Q: What surface does this minibinder cover?

A: It lies across a helix, an exposed strand edge and the adjoining loop of an Lrp/AsnC family transcriptional regulator from Thermoprotei. All structures and binding outcomes here come from computation, not measurement.

Q: The target sequence is: MVDEKDLKILKILASNSRIPLTHLAHELRITDVAIKKRIKRLEEDGVIIRYTIVVDPEKIGYNSVAWIGINVEPGKIIAVAKKVSELSNVIFVALASGDHEVVAEVWARNNNELAKIIEAIGKIDGVTGVYPSIVLDIIKHRTGLPE

The starting binder is: DDDDDDDDDDDDRRSLLRMNLRFSTDGSQVYLFIRVGRTFFFFRINRDGVSEDDLDELRDAFRKNFPDIDDRFFDKYLDFVESFINYFKRRFRQ

The two are predicted to dock like this:
């Protein structure tokens, strides 16, 4: 169970994961040892899944970003989602309610590579339709936790 | 149920910008549907080309329906449409 101090740790790390542990310990008024123990537990419990960075895809050569809606015949949704998740250019997959059963985010270097990925998705057994939403601009990157 | 469906039939503005791909059962055909506002575009990849008139019409539809969106973004979308159609034309002719 995540307690109040754990939540504060998570919010601070989500905003600045390069914060020194001593600064974090001071903010929470506990020892460095206690901070390290809490972070290790959060990692082991799967609350912290991984540490990563937020990058602008275009600045590192990913010029074709898309959010793909995927419609799937009944009974095949989980299998399709798993196969989509195995494509290397796919960086996010979720089961969703609404117009599509599976949604995915794809980063490709160019439109031809994006088309290859969309073709691969469309050929997965059980896929009944593919609905690309071409990302035209990113207004807000994932940069923290709410509040 | 059926009344809800009938009510929803008039809401052709729910998704003003939409792209939909359908693959034939044997994988030999790809159909591309694009909606911009009240304008619809349909391409049968193995039979249809993308003409300059098609691109001009698509751009005009974008400008009409999204006048506050920078032309740079429409160009990006149009580049994708053209590249996408050309990719599948080459793919299915091999």
């Amino acid at each position: 169970m995540v307690d109040e101090k754990d939540l504060k740790i998570l919010k601070i790390l989500a905003s600045n994961s390069r914060i020194p542990l001593t600064h974090l310990a001071h903010e929470l008024r506990i020892t460095d040892v206690a901070i390290k123990k809490r972070i290790k537990r959060l990692e082991e419990d799967g609350v912290i899944i991984r540490y990563t960075i937020v990058v602008d895809p275009e600045k590192i050569g990913y010029n074709s970003v898309a959010w793909i809606g995927i419609n799937v015949e009944p009974g095949k949704i989980i299998a399709v989602a798993k196969k989509v998740s195995e494509l290397s250019n796919v960086i996010f997959v979720a089961l969703a309610s609404g117009d599509h059963e599976v949604v995915a985010e794809v980063w490709a270097r160019n439109n031809n590579e994006l088309a290859k990925i969309i073709e691969a998705i469309g050929k997965i057994d059980g896929v009944t339709g593919v609905y690309p939403s071409i990302v035209l601009d990113i207004i807000k990157h994932r940069t923290g936790l709410p509040e | 149920d059926d009344d809800d469906d009938d009510d929803d039939d008039d809401d052709d503005r729910r998704s003003l910008l939409r792209m939909n791909l359908r693959f034939s059962t044997d994988g030999s055909q790809v159909y591309l549907f694009i909606r911009v506002g009240r304008t619809f575009f349909f391409f049968r990849i193995n039979r249809d080309g993308v003409s300059e008139d098609d691109l001009d019409e698509l751009r005009d539809a974008f400008r009409k329906n999204f006048p506050d969106i920078d032309d740079r973004f429409f160009d990006k979308y149009l580049d994708f449409v053209e590249s996408f159609i050309n990719y599948f034309k080459r793919r299915f002719r091999q």

How do they meet?

A: The binder's first strand pairs with the target strand at V130, and its fourth helix runs along the target helix from N111 to K123. The binder has 94 residues, so any higher number belongs to the target.

Q: The first candidate has M to E at position 19, R to Q at position 22 and Y to F at position 87. M19 touches P132, R22 hydrogen-bonds to the T128 backbone, and Y87 rests on A115 and K116 while bonding to E119. What happens?

A: It ranks lower, with no reliable binding pose, so no single mutation can be blamed. The starting design remains the incumbent, the best so far, on which each candidate builds.

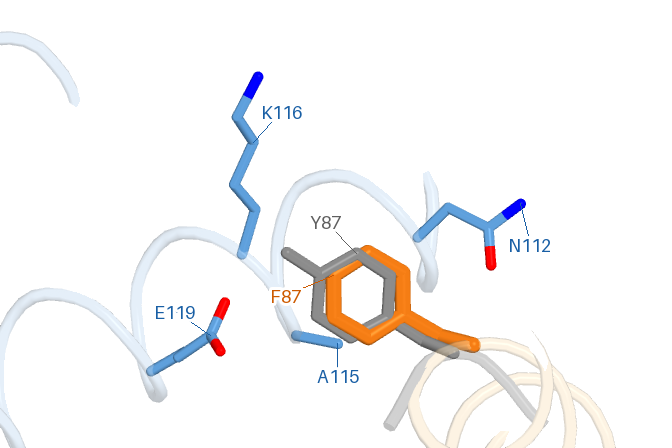
Y to F at position 87, with the old side chain gray, the new one orange, and target A115, K116 and E119 blue. Dashes in these pictures mark polar contacts in a single prediction; some don't hold up in repeat predictions, and the text doesn't count them.

Q: What about F to P at position 23, where the ring touches E119 and G122?

A: The rank hardly moves, and the incumbent stays. Proline makes no lasting contact, though binder R18 now reaches Y131, perhaps compensating.

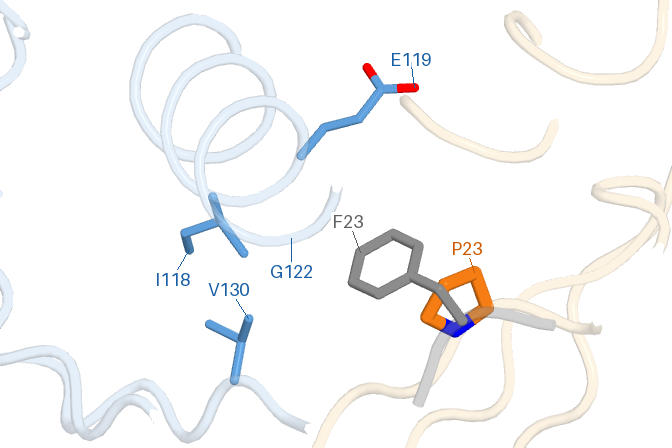
F to P at position 23, near target E119 and G122.

Q: And F to Y at position 73, which lies against L136 and D137?

A: This ranks higher and becomes the incumbent. Tyrosine keeps both contacts and adds a hydrogen bond to D137, the likely source of the gain.

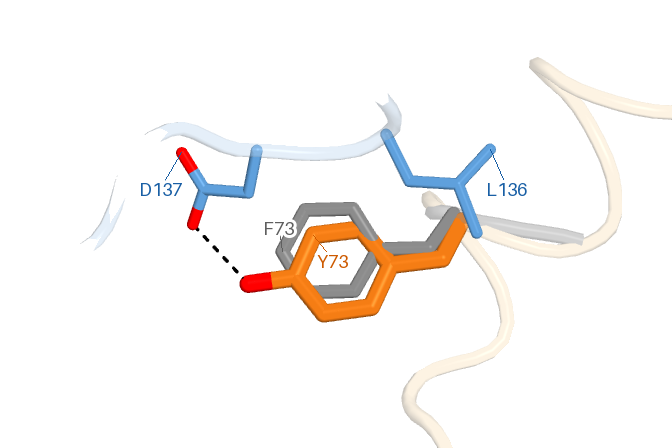
F to Y at position 73, beside target L136 and D137.

Q: Take D to E at position 26, K to R at position 64 and F to Y at position 92. None of these sites steadily touches the target.

A: The candidate ranks higher, and all three carry forward. Y92 hydrogen-bonds to E119 and K123, while binder R90 loses its bond to N112. The new bonds may help, but the mutations are not tested separately.

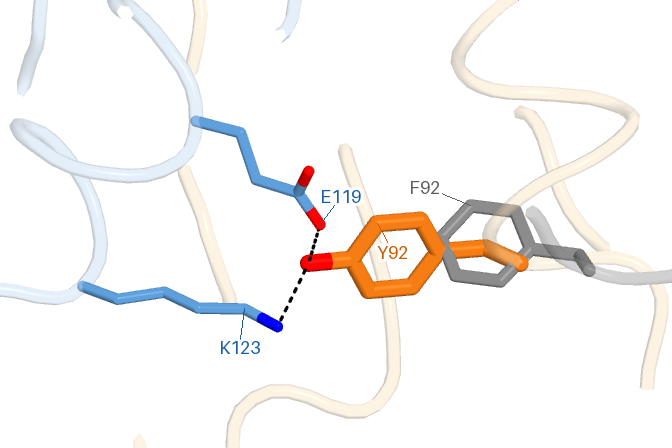
F to Y at position 92, beside target E119 and K123.

Q: How about F to H at position 80 with F to M at position 88? F80 sits against N111, L114 and I134, and F88 against E119.

A: The pair ranks far lower, and no dependable pose emerges. Polar histidine may suit that largely nonpolar patch poorly, though losing the other ring could also matter.

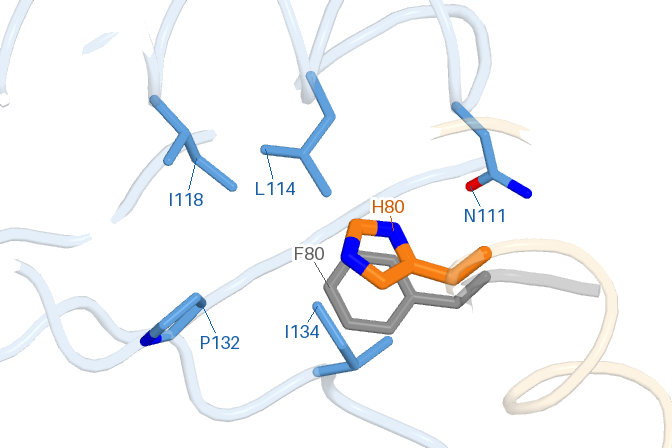
F to H at position 80, among target N111, L114 and I134.

Q: Next come F to V at position 23, T to I at position 25 and S to N at position 28. Only F23 has steady contacts, with E119 and G122.

A: Together they rank higher and form the new incumbent. V23 touches V130 and shares a backbone hydrogen bond with it, while I25 covers E119, G122 and K123. Binder R22 takes over Y131 from R18 and N20, and S24 bonds to the T128 backbone. The strand seems to shift, perhaps helped by two branched side chains that favor strand structure.

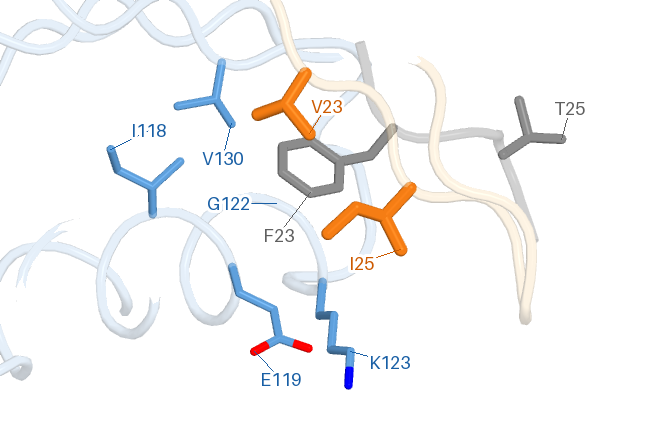
F to V at position 23 and T to I at position 25, with the old binder overlaid on the new pose, near target E119, G122, K123 and V130.

Q: What of R to K at position 47, a loop site without steady target contact?

A: It ranks about level and is not kept. Lysine preserves the charge and likewise stays off the target.

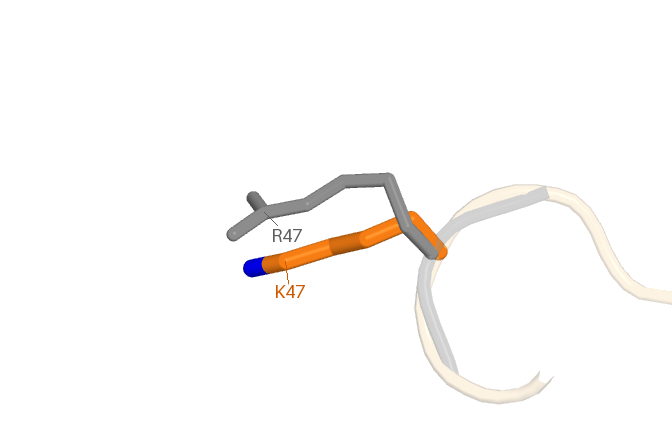
R to K at position 47, with no target residue nearby.

Q: And R to L at position 22? The arginine lies on Y131 and hydrogen-bonds to it and to the T128 backbone.

A: That one ranks lower. Leucine touches G129 and Y131 but forms neither bond, and binder S24 loses its bond too. Nonpolar contact alone apparently cannot replace them.

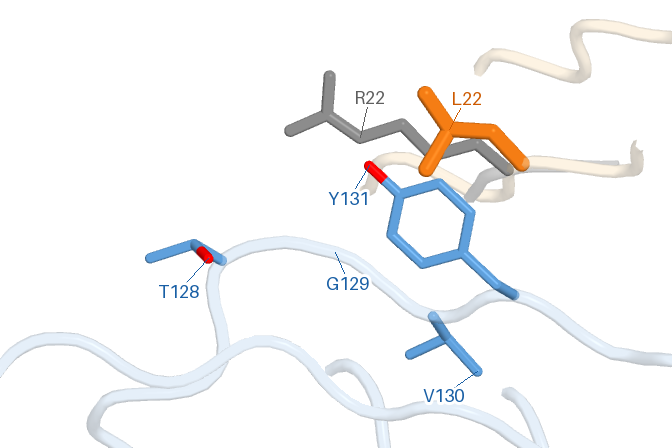
R to L at position 22, beside target T128, G129 and Y131.

Q: Consider Y to F at position 73, D to P at position 79 and Y to R at position 87. Y73 bonds to D137, D79 grazes N111, and Y87 spans A115, K116 and E119.

A: These rank far lower. R87 forms a salt bridge with E119, but F73 cannot bond to D137, and binder K76 loses its bond to the V135 backbone. Proline lacks a backbone NH and may distort the helix, although its share is uncertain.

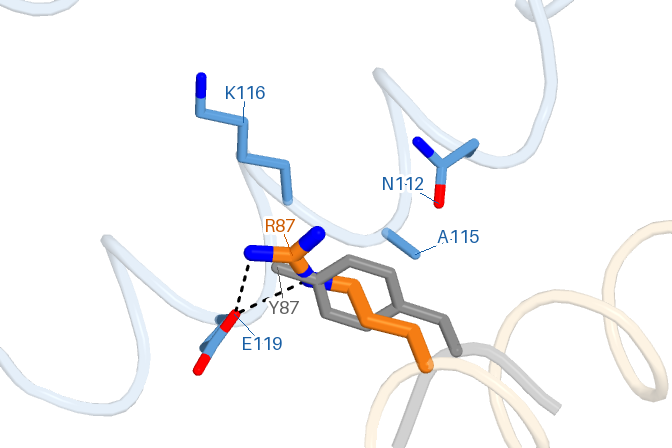
Y to R at position 87, near target A115, K116 and E119.

Q: How does L to P at position 21 fare? The leucine touches P132.

A: It ranks lower. Proline still touches P132, but the bond from binder S24 to T128 disappears. Its constrained backbone plausibly disturbs the strand.

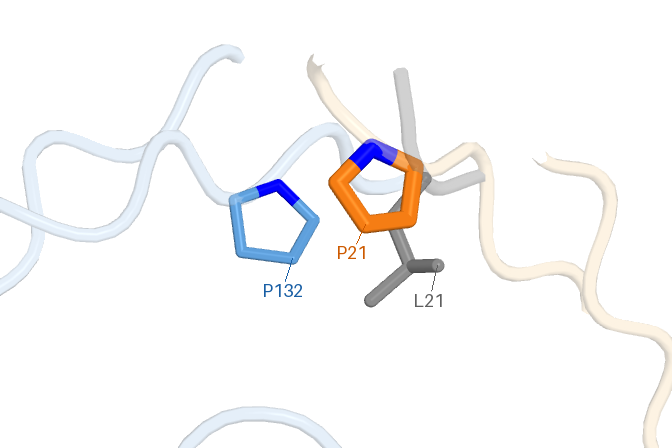
L to P at position 21, beside target P132.

Q: And I to D at position 25, which covers E119, G122 and K123?

A: The candidate ranks far lower. Aspartate holds no steady contact, and binder L21 and R22 let go of P132 and Y131. Losing a nonpolar anchor and placing a negative charge near E119 probably dislodges the strand.

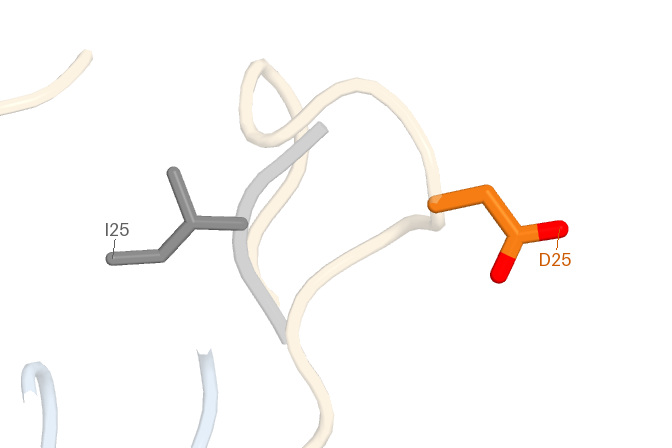
I to D at position 25, with the old binder overlaid on the new pose and no target residue close enough to show.

Q: What about R to A at position 91? The arginine forms a salt bridge with E119, close to K123.

A: The ranking is essentially unchanged, so the incumbent stays. Alanine has no stable contact. Perhaps repulsion from K123 offsets what the salt bridge offers.

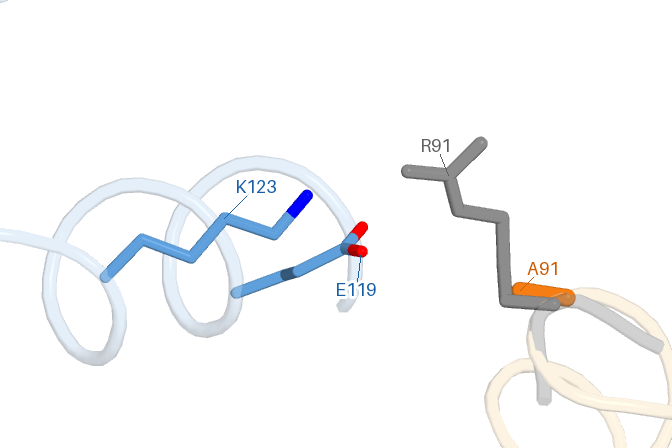
R to A at position 91, near target E119 and K123.

Q: Now take L to R at position 21, F to Y at position 80 and R to V at position 91. L21 touches P132, F80 meets N111, L114, P132 and I134, and R91 pairs with E119.

A: This combination ranks far lower. R21 gains hydrogen bonds to S133 and the P132 backbone, but Y80 loses P132 and V91 only brushes E119. A hydroxyl in the nonpolar patch may be costly, though the other mutations could contribute.

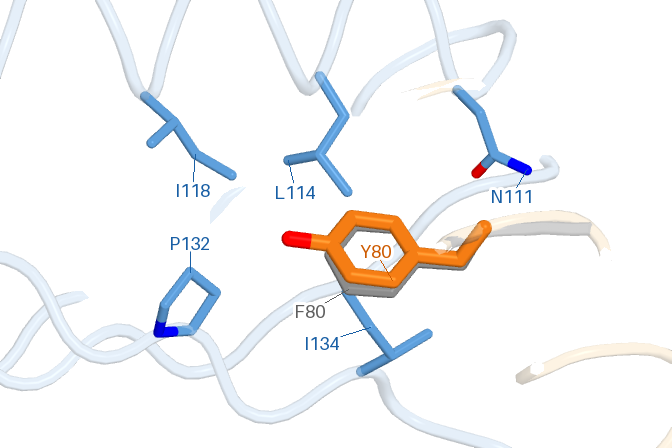
F to Y at position 80, among target L114, P132 and I134.

Q: And S to E at position 24 with Y to F at position 87? S24 bonds to the T128 backbone, and Y87 lies along A115, K116 and E119, bonding to the last.

A: The pair ranks higher and joins the incumbent. F87 keeps the packing without the bond, E24 skims T128 and G129, and binder R22 also loses its T128 bond. Binder F84 gains P132, so closer packing may help, but the contacts do not clearly explain the gain.

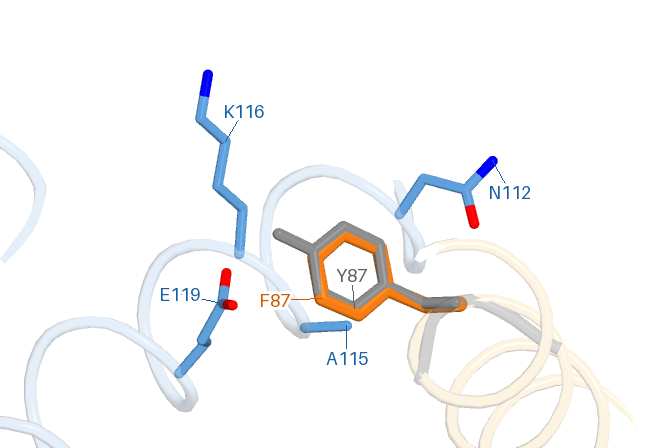
Y to F at position 87, beside target A115, K116 and E119.

Q: What follows from L to M at position 21, I to V at position 34 and Y to F at position 77? L21 touches P132, Y77 touches L136, and I34 has no steady target partner.

A: They rank lower. M21 keeps P132 and F77 moves to I134, while binder V23 and F84 lose their packing against V130 and P132. The fit may loosen, with no one mutation clearly responsible.

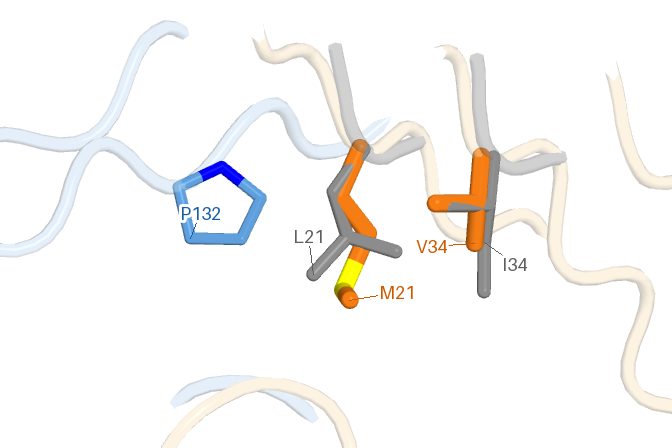
L to M at position 21 and I to V at position 34, with target P132.

Q: How about F to W at position 80, amid N111, L114, P132 and I134?

A: Tryptophan ranks far lower. It touches the same residues, but binder V23 loses its packing against V130, and R90 its bond to N112. The larger ring probably crowds the site.

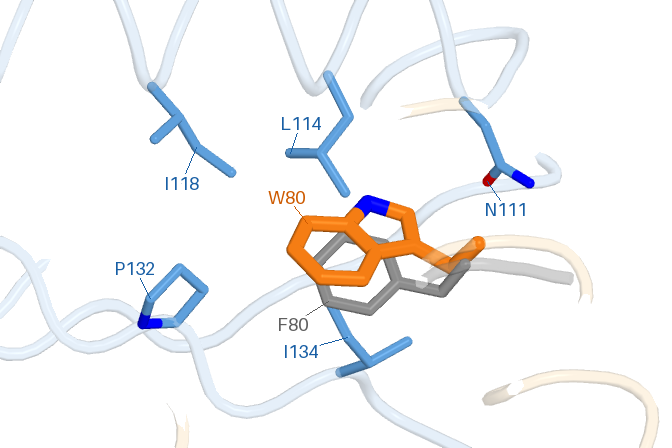
F to W at position 80, among target N111, L114, P132 and I134.

Q: And D to I at position 8 with F to L at position 41, neither in steady contact with the target?

A: The result ranks lower. Both stay off the target, yet binder V23, Y77 and F84 each lose a contact. An indirect effect through the binder's fold is possible.

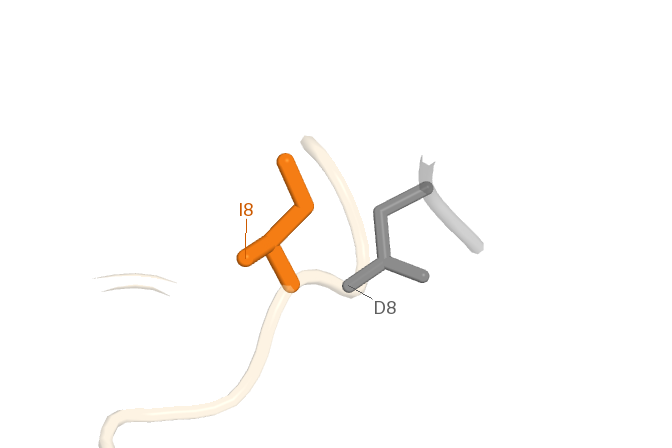
D to I at position 8, with the old binder overlaid on the new pose and no target residue nearby.

Q: Which design comes out best overall?

A: The incumbent that gains E24 and F87, while carrying V23, I25, E26, N28, R64, Y73 and Y92. It ranks far higher than the start, with a confidently predicted interface.

Its sequence is: DDDDDDDDDDDDRRSLLRMNLRVEIEGNQVYLFIRVGRTFFFFRINRDGVSEDDLDELRDAFRRNFPDIDDRYFDKYLDFVESFINFFKRRYRQ

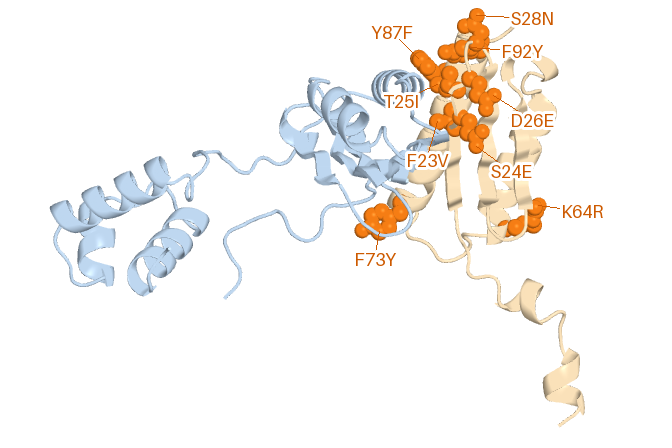
The final complex, with the target pale blue, the binder pale orange and side chains that differ from the start as orange spheres.

Q: So what does this target want from a binder?

A: Along the binder's strand, the predictions favor leucine at 21 against P132, arginine at 22 on Y131, valine at 23 paired with V130, and nonpolar isoleucine at 25 against the target helix. On the binder's helix, they favor phenylalanines at 80, 84 and 87 covering L114, A115, I118 and P132. At the edges, tyrosines at 73 and 92 bond to charged target residues, and binder K76 pairs with target E58.

They disfavor aspartate at 25, leucine at 22 and a bulkier ring at 80. Candidates with a more polar ring at 80, or proline at 21 or 79, also rank lower, though most carry other mutations. The salt bridge from binder R91 appears dispensable, and extra hydrogen bonds alone do not guarantee stronger predicted binding.